The target is ClpS, the ATP-dependent Clp protease adapter protein from the Rhizobium/Agrobacterium group: MSEDTTLKPKTKTKTKLERPKLYKVLLVNDDYTPREFVTMVLKAVFRMSEETGYRVMLTAHRMGLAVVVVCTKDIAETKAKEAVDLAKEAGFPLMFITEPEE

The starting binder is an antibody Fv: VH: QVQLQQSGPRLVRPSQTLSLTCAISGDSVSTSLIIDSWIRQSPSRGLEWLGRTIRLGGTLDDYAVSVKSRITVNPDTSRNQFTLQLNSVTPEDTALYYCARAVRTSGKPLSAFQYWGQGTLVTVSS VL: QSALTQPASVSGSPGQSITISCTGTSSDIGNLDLVSWYQQHPDKAPKVLLYEVSKRASGVSSRFSGSKSGNTASLTISGLQAEDQADYHCSSVARKQGYVFGGGTKLTVL

Here is the predicted structure of the unmutated complex.
């Protein structure tokens, strides 16, 4: 004889305080886009200084990825798309992606 | 009403440097991507892109492989101009030379080369 | 390095439609939506008609339309008019090569 019982939710119902869900914008390294252009996009779209943009670009070069900014989903997606579109229009394969910050 | 006005010599001797200037008036773009190019045209090769200056805050130059060793494109933002210098010319460089601008305006994608200079026919001969 | 391939010439009568093809490779046309079309009258600079395959430049008549299938882009001119008689050039962006152009197509309106 076997018994099977319905499992109850294991945790309390969450409080209804809304917390904004944050997203990372990530710069993806590629071998074709000139480093200077990457830095130009970081300055123009993400408002980085020359020094910060250069470091983010070098991080992506060394590690394959670099975090550019953490912001709300709509802002992250809008800025990532703007950056990708600028690169595409200049003929470069430069990529920015978004993912949840968890 | 953006206008591109070209200037420069129409006859250049072999081995010398071909120099052309493109002056731009009516420009009101502030933060958009700007691509300023030199393109030449001949009966045998048709339209041929030579090089560009990309402006997006800073500037970056990019050249066609076929001329990369001989070409320079220089922006002069203080005079709202850009120049072509093509070194060591030969009769094969005889062509109609155009400057052209592609711009991205706020919220709109970059439309191809919207603005063209009047063209300068450059003959390379002795 | 390889240019985009266009027919050398095409003709049509007033009021008819014609199509000009522009064939390249996956790296310049197939995988990118950056095909542009230019009209050039004798002794004039090229004038952009379409960009991003099918988008019309400002002030360009809706008689001009564009499409792409595989590695071939197409310019269609409907309701041909005498002033459409010109050369037509396609272009795209190719990685490592920059901008590339077709050889041009002479349109004759009979």
């Amino acid at each position: 004889m076997s018994e099977d019982t319905t499992l109850k939710p294991k945790t309390k119902t969450k409080t209804k305080l809304e917390r904004p869900k944050l997203y990372k914008v990530l710069l993806v390294n590629d071998d074709y886009t000139p480093r200077e252009f990457v830095t130009m996009v970081l300055k123009a779209v993400f408002r980085m200084s020359e020094e910060t943009g250069y470091r983010v670009m070098l991080t992506a070069h060394r590690m394959g990825l670099a975090v550019v900014v953490v912001c709300t989903k709509d802002i992250a997606e809008t800025k990532a798309k703007e950056a990708v579109d600028l690169a595409k229009e200049a003929g470069f394969p430069l990529m920015f992606i978004t993912e949840p910050e968890e | 009403q953006v206008q591109l006005q070209q200037s420069g010599p129409r006859l250049v001797r072999p081995s010398q440097t071909l120099s052309l200037t493109c002056a731009i008036s009516g420009d009101s773009v502030s933060t958009s991507l700007i691509i300023d190019s030199w393109i030449r045209q001949s009966p045998s090769r048709g339209l041929e892109w030579l090089g560009r200056t990309i402006r997006l805050g800073g500037t970056l130059d990019d050249y066609a492989v076929s001329v990369k060793s001989r070409i320079t494109v220089n922006p002069d933002t203080s005079r709202n101009q850009f120049t072509l210098q093509l070194n060591s010319v030969t009769p094969e460089d005889t062509a109609l030379y155009y400057c052209a601008r592609a711009v991205r305006t706020s919220g709109k994608p970059l439309s191809a080369f919207q603005y063209w200079g009047q063209g300068t026919l450059v003959t390379v001969s002795s | 390095q390889s240019a985009l391939t266009q027919p050398a010439s095409v003709s049509g009568s007033p009021g008819q439609s014609i199509t000009i093809s522009c064939t390249g490779t996956s790296s310049d046309i197939g995988n990118l939506d950056l095909v542009s079309w230019y009209q050039q009258h004798p002794d004039k600079a090229p004038k952009v008609l379409l960009y991003e395959v099918s988008k019309r430049a400002s002030g360009v008549s809706s008689r001009f339309s564009g499409s792409k299938s595989g590695n071939t882009a197409s310019l269609t001119i409907s309701g041909l008019q005498a002033e459409d008689q010109a050369d037509y050039h396609c272009s795209s962006v190719a990685r490592k090569q920059g901008y590339v152009f077709g050889g041009g197509t002479k349109l004759t309106v009979l």

The site on ClpS combines helical residues (E36, F37, M40, V41, A44, E82, D85, L86, K88, E89, A90) with loop residues (Y32, P34, G91, F92, P93). Binder residues are marked heavy or light, and unmarked ones belong to the target. Numbering runs sequentially along each chain. All structures and outcomes here are computed, and none has been tested experimentally.

Step 1. How does binding shift, if at all, with heavy L110A + light R95K?

Prediction: It shifts upward, and both mutations are kept. In CDR-H3, heavy L110 rests against E89 and forms a backbone hydrogen bond with it, whereas the alanine bonds backbone to backbone with K88. In CDR-L3, light residue 95 moves from P93 to Y32. The binder repositions, and heavy R104 gains a salt bridge to D85. The smaller alanine may let its loop settle differently, but neither mutation can be credited alone.

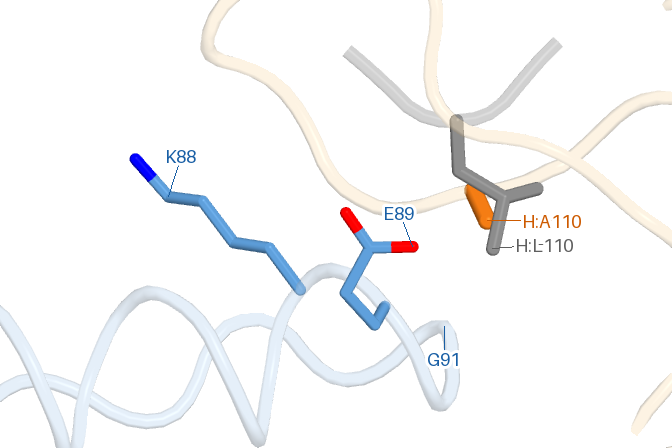
Heavy L110A near K88, E89 and G91, with the old binder laid onto the new pose, the old side chain gray, the new orange and target residues blue. Each close-up shows one of several predicted models, with close polar atoms joined by dashes; the text follows the consensus of the predictions, so the two can differ.

Step 2. Would one anticipate weaker binding from heavy P109E + heavy A110N than from the best design so far?

Prediction: Yes, much weaker binding is anticipated, and the pair is dropped. Heavy P109 lies against G91, F92 and P93, while the glutamate sits against D85. Heavy N110 trades the K88 backbone bond for one to E89. Lost packing and repulsion between the acids are plausible causes, though the asparagine may contribute.

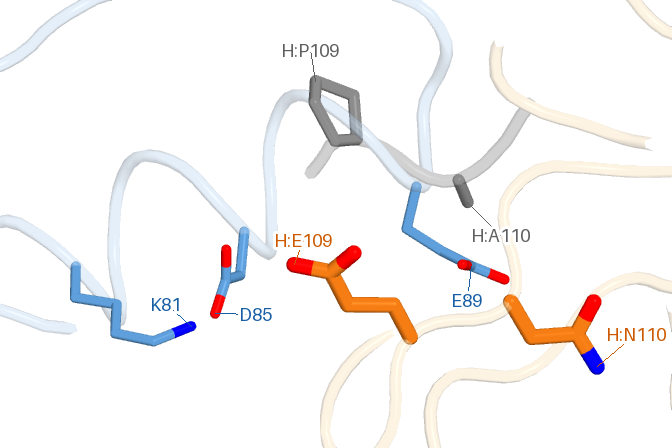
Heavy P109E + heavy A110N near K81, D85 and E89, with the old binder laid onto the new pose.

Step 3. Could you help me check whether heavy K108Q improves on the best design so far?

Prediction: Yes, it is the better binder as modelled, and the mutation is carried forward. This CDR-H3 lysine only grazes K88, and the glutamine has no lasting contact. Elsewhere, heavy L56 regains F37 and heavy P109 meets E89, while heavy R104 leaves D85 and K88 for L86. Removing a positive charge near K88 may ease repulsion and let the loop rearrange.

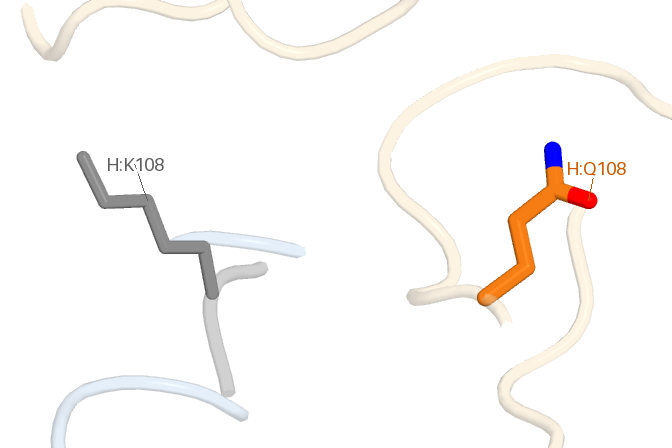
Heavy K108Q, with the old binder laid onto the new pose.

Step 4. Assume light Y99F is introduced. Is binding predicted to drop?

Prediction: Yes, it is predicted to drop, so tyrosine stays. Light Y99, in CDR-L3, has no stable hold on the target, and phenylalanine merely brushes A90. Light K96 loses Y32, although other contacts form with K88 and E89. The polar hydroxyl may help organize the loop, but the contacts do not clearly explain the loss.

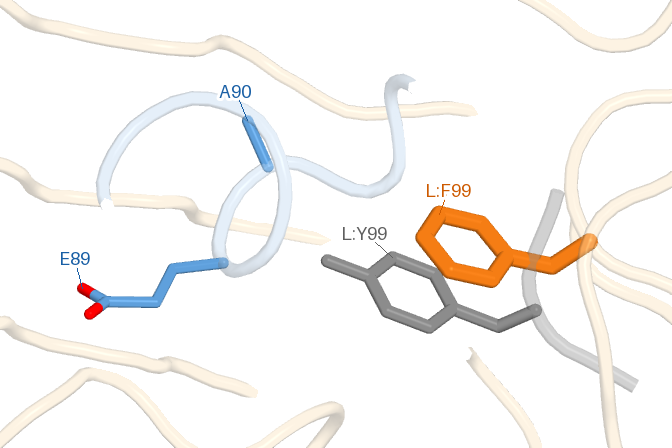
Light Y99F near E89 and A90.

Step 5. Which way, if any, does binding move with heavy L56V + heavy S111F?

Prediction: It moves sharply downward, and neither is kept. Heavy L56, in CDR-H2, nestles among F37, M40, V41, A44 and L86, whereas the shorter valine reaches only M40 and L86. Heavy residue 111, in CDR-H3, loses a faint contact with E89. Underfilling the hydrophobic pocket is a likely cost, though the bulky phenylalanine could also disturb its loop.

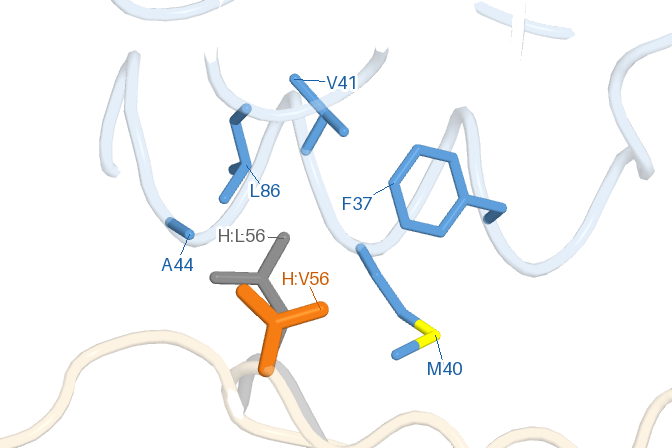
Heavy L56V among F37, M40, V41, A44 and L86.

Step 6. Should one expect heavy D36W to bind less well than the best design so far?

Prediction: Yes, far weaker binding is expected, and aspartate stays. Heavy D36, in CDR-H1, makes no persistent target contact, and the variant cannot be placed reliably on ClpS. Contacts therefore offer no explanation, but a large aromatic ring might disrupt the antibody's own packing.

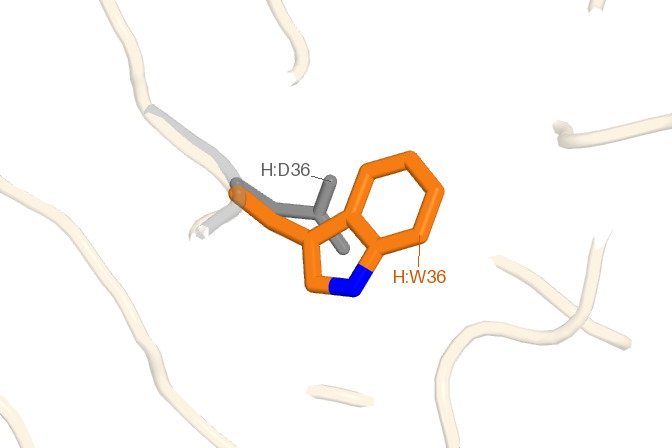
Heavy D36W, with the variant laid onto the earlier design's pose.

Step 7. Is light K96N a better binder than the best design so far?

Prediction: No, they are computed to be on par, and lysine stays. Both side chains lean on Y32 from CDR-L3, suggesting that this contact does not need a positive charge.

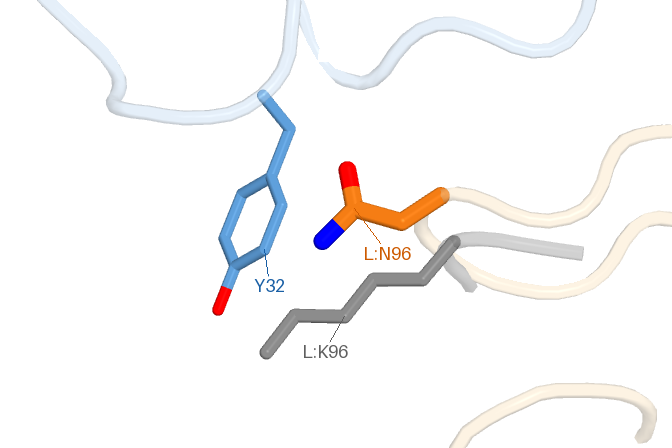
Light K96N beside Y32.

Step 8. Suppose heavy G107D is made. Does predicted binding fall?

Prediction: No, it stays level, and the mutation is not adopted. Neither residue at this CDR-H3 position engages the target consistently, which may be why the added charge is tolerated.

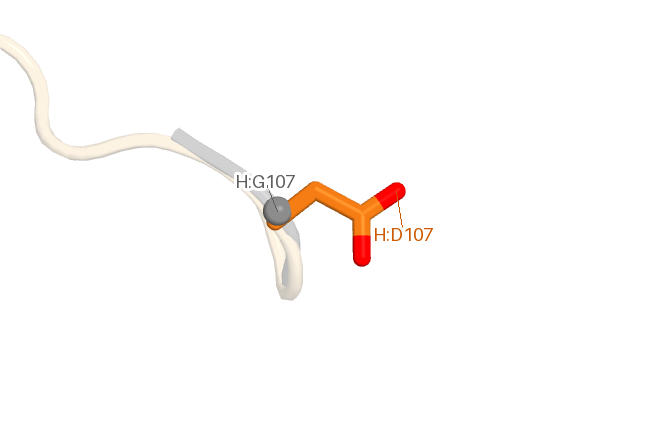
A close-up of heavy G107D.

Step 9. Can you tell me how binding shifts, if at all, with light Y99Q?

Prediction: It does not shift appreciably, so tyrosine remains. Glutamine likewise forms no lasting target contact, though light E52 gains a salt bridge to K88. Since phenylalanine fares worse, an uncharged polar group may matter more here than an aromatic ring.

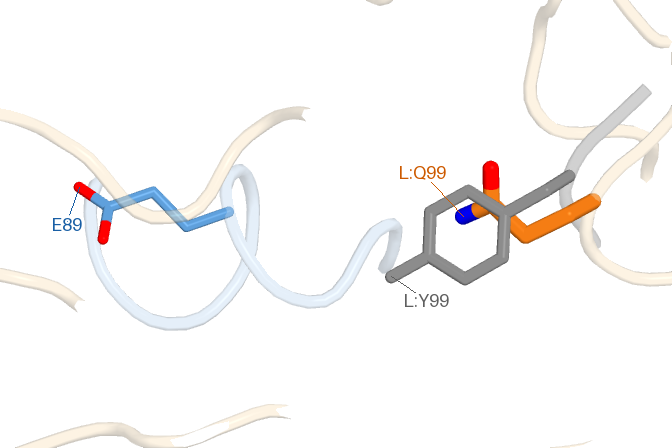
Light Y99Q near E89.

Step 10. Would one anticipate heavy L33R + light Y99D to weaken binding?

Prediction: Yes, a large loss is anticipated, and both are discarded. Heavy L33, in CDR-H1, touches L86, while light Y99 has no regular partner on the target. The variant has no trustworthy bound arrangement. Either charge could be responsible, as one replaces a hydrophobic contact and the other may lie near acidic E89.

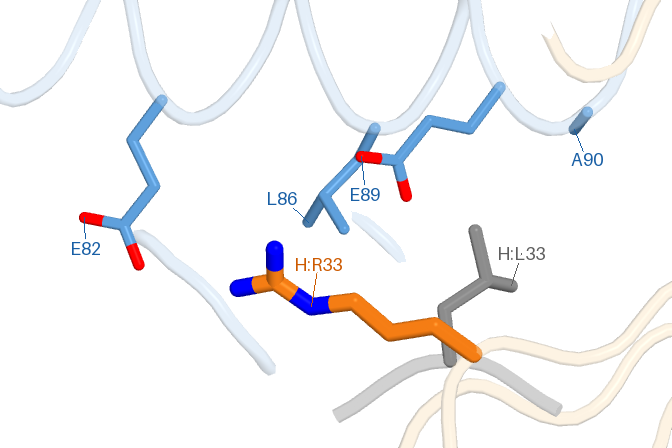
Heavy L33R near E82, L86, E89 and A90.

Step 11. Could you check whether heavy R104Y + heavy P109G outperforms the best design so far?

Prediction: No, it is modelled as a much poorer binder and is set aside. In CDR-H3, the tyrosine lies against D85, L86 and E89 but cannot reproduce the arginine's salt bridge to E89. Glycine only skims E89, where proline packs. The lost charge pairing, a floppier loop or both could account for the decline.

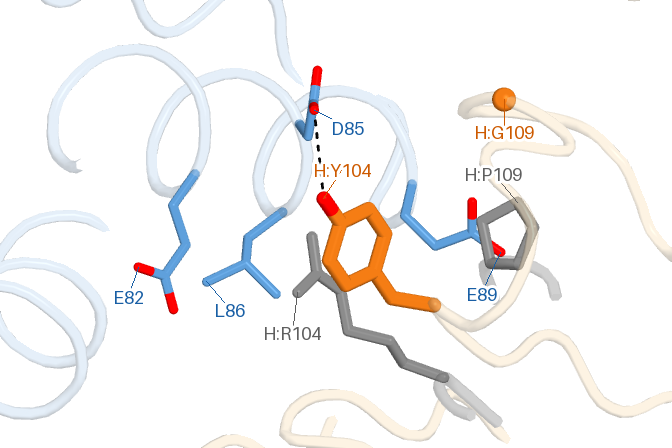
Heavy R104Y + heavy P109G near E82, D85, L86 and E89.

Step 12. If light V93F is introduced, is binding predicted to drop?

Prediction: No, it is predicted to hold level, and valine stays. Either residue touches G91 from CDR-L3, so the ring seems to fit without finding a new partner. Light E52 comes close to the like-charged E89, with no evident net penalty.

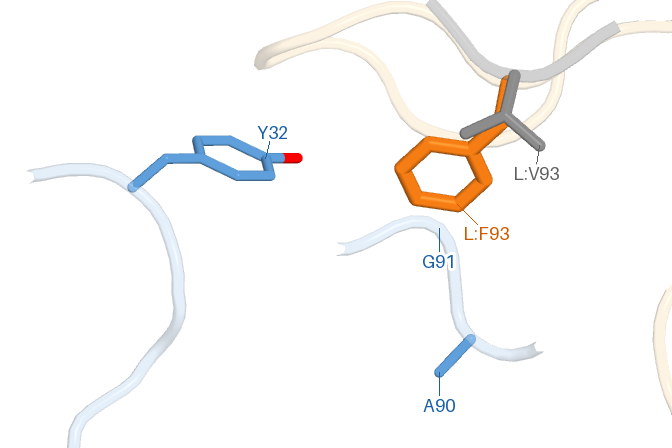
Light V93F near Y32, A90 and G91.

Step 13. How, if at all, does binding change with heavy L56H + heavy L60E?

Prediction: It shifts steeply downward, and both leucines stay. Heavy L56 fills the hydrophobic pocket, and its CDR-H2 neighbour heavy L60 covers P34, E36, F37 and M40. No reliable placement emerges for the variant. Polar side chains probably suit this greasy surface poorly, and glutamate could repel E36, but their effects cannot be separated.

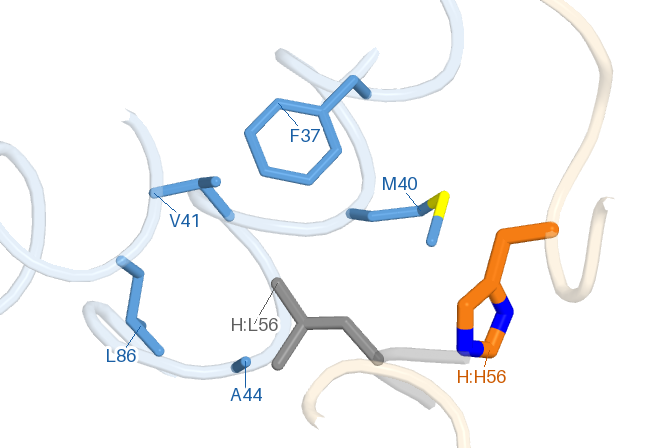
Heavy L56H among F37, M40, V41, A44 and L86, with the variant laid onto the earlier design's pose.

Step 14. Would one expect heavy P109Y + light L34E to bind less well than the best design so far?

Prediction: Yes, much weaker binding is expected, and neither is retained. The tyrosine hardly reaches E89, and heavy A110 loses its backbone hydrogen bond to that residue. In CDR-L1, light E34 contacts K88 as the leucine does, with no salt bridge despite their opposite charges. A distorted CDR-H3 is one possible cause, though the light mutation may share the blame.

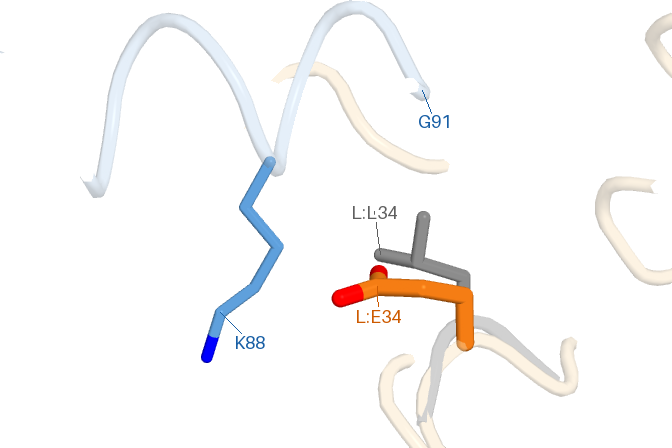
Light L34E near K88 and G91.

Step 15. Is heavy I54V + heavy P109N a better binder than the best design so far?

Prediction: No, the two are modelled as comparable, and the pair is not taken up. In CDR-H2, valine keeps F37 but loses F92, which heavy L60 picks up. Asparagine preserves the proline's contact with E89, and heavy R104 adds a salt bridge to E82. These gains may offset the loss, and proline appears replaceable in this setting.

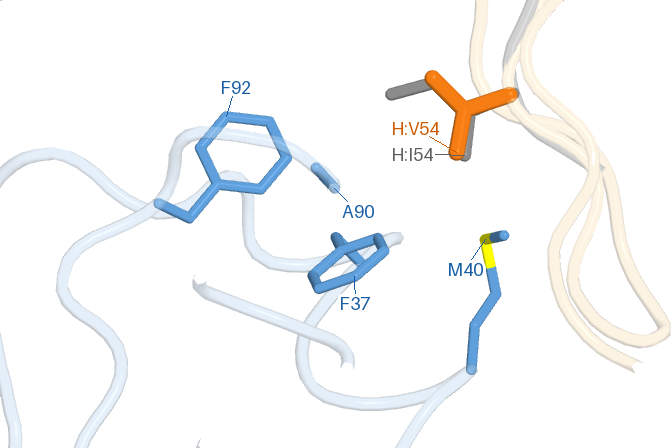
Heavy I54V near F37, M40, A90 and F92.

The best design overall carries heavy K108Q + heavy L110A + light R95K and is predicted to bind far better than the start, with a confidently modelled interface: VH: QVQLQQSGPRLVRPSQTLSLTCAISGDSVSTSLIIDSWIRQSPSRGLEWLGRTIRLGGTLDDYAVSVKSRITVNPDTSRNQFTLQLNSVTPEDTALYYCARAVRTSGQPASAFQYWGQGTLVTVSS VL: QSALTQPASVSGSPGQSITISCTGTSSDIGNLDLVSWYQQHPDKAPKVLLYEVSKRASGVSSRFSGSKSGNTASLTISGLQAEDQADYHCSSVAKKQGYVFGGGTKLTVL

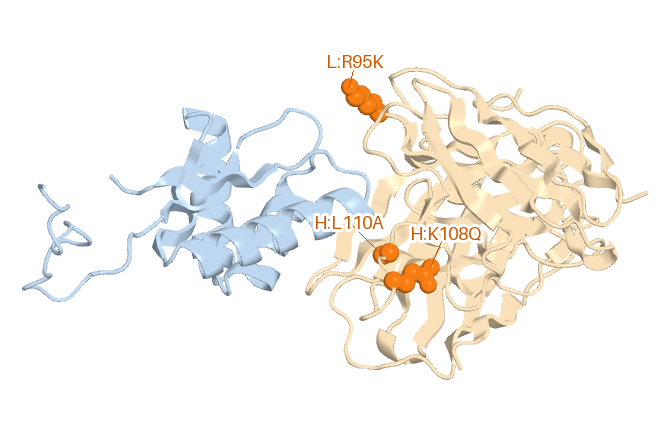
The final complex, with the target pale blue, the binder pale orange and side chains that differ from the start as orange spheres.

Against this target, the predictions favor hydrophobic side chains in CDR-H2: leucine at heavy 56 for the pocket lined by F37, M40, V41, A44 and L86, with heavy L60 and heavy I54 alongside. Heavy L33 covers L86, while heavy I35 and heavy R52 engage A90. They also favor a CDR-H3 that holds E89 through the positive charge of heavy R104, packing from heavy 109 and a backbone hydrogen bond from heavy A110. Neutral glutamine in place of lysine at heavy 108 is the only gain traced to a single mutation, since heavy A110 and light K95 are supported only as a pair. The light chain covers Y32, K88 and G91 to P93, with some latitude at light 93 and light 96.

The predictions disfavor tryptophan at heavy 36 and phenylalanine at light 99, although neither original residue grips the target. On the weaker evidence of paired mutations, they also argue against shortening heavy L56, putting polar or charged groups in place of the contacting leucines, and giving up the salt bridge to E89.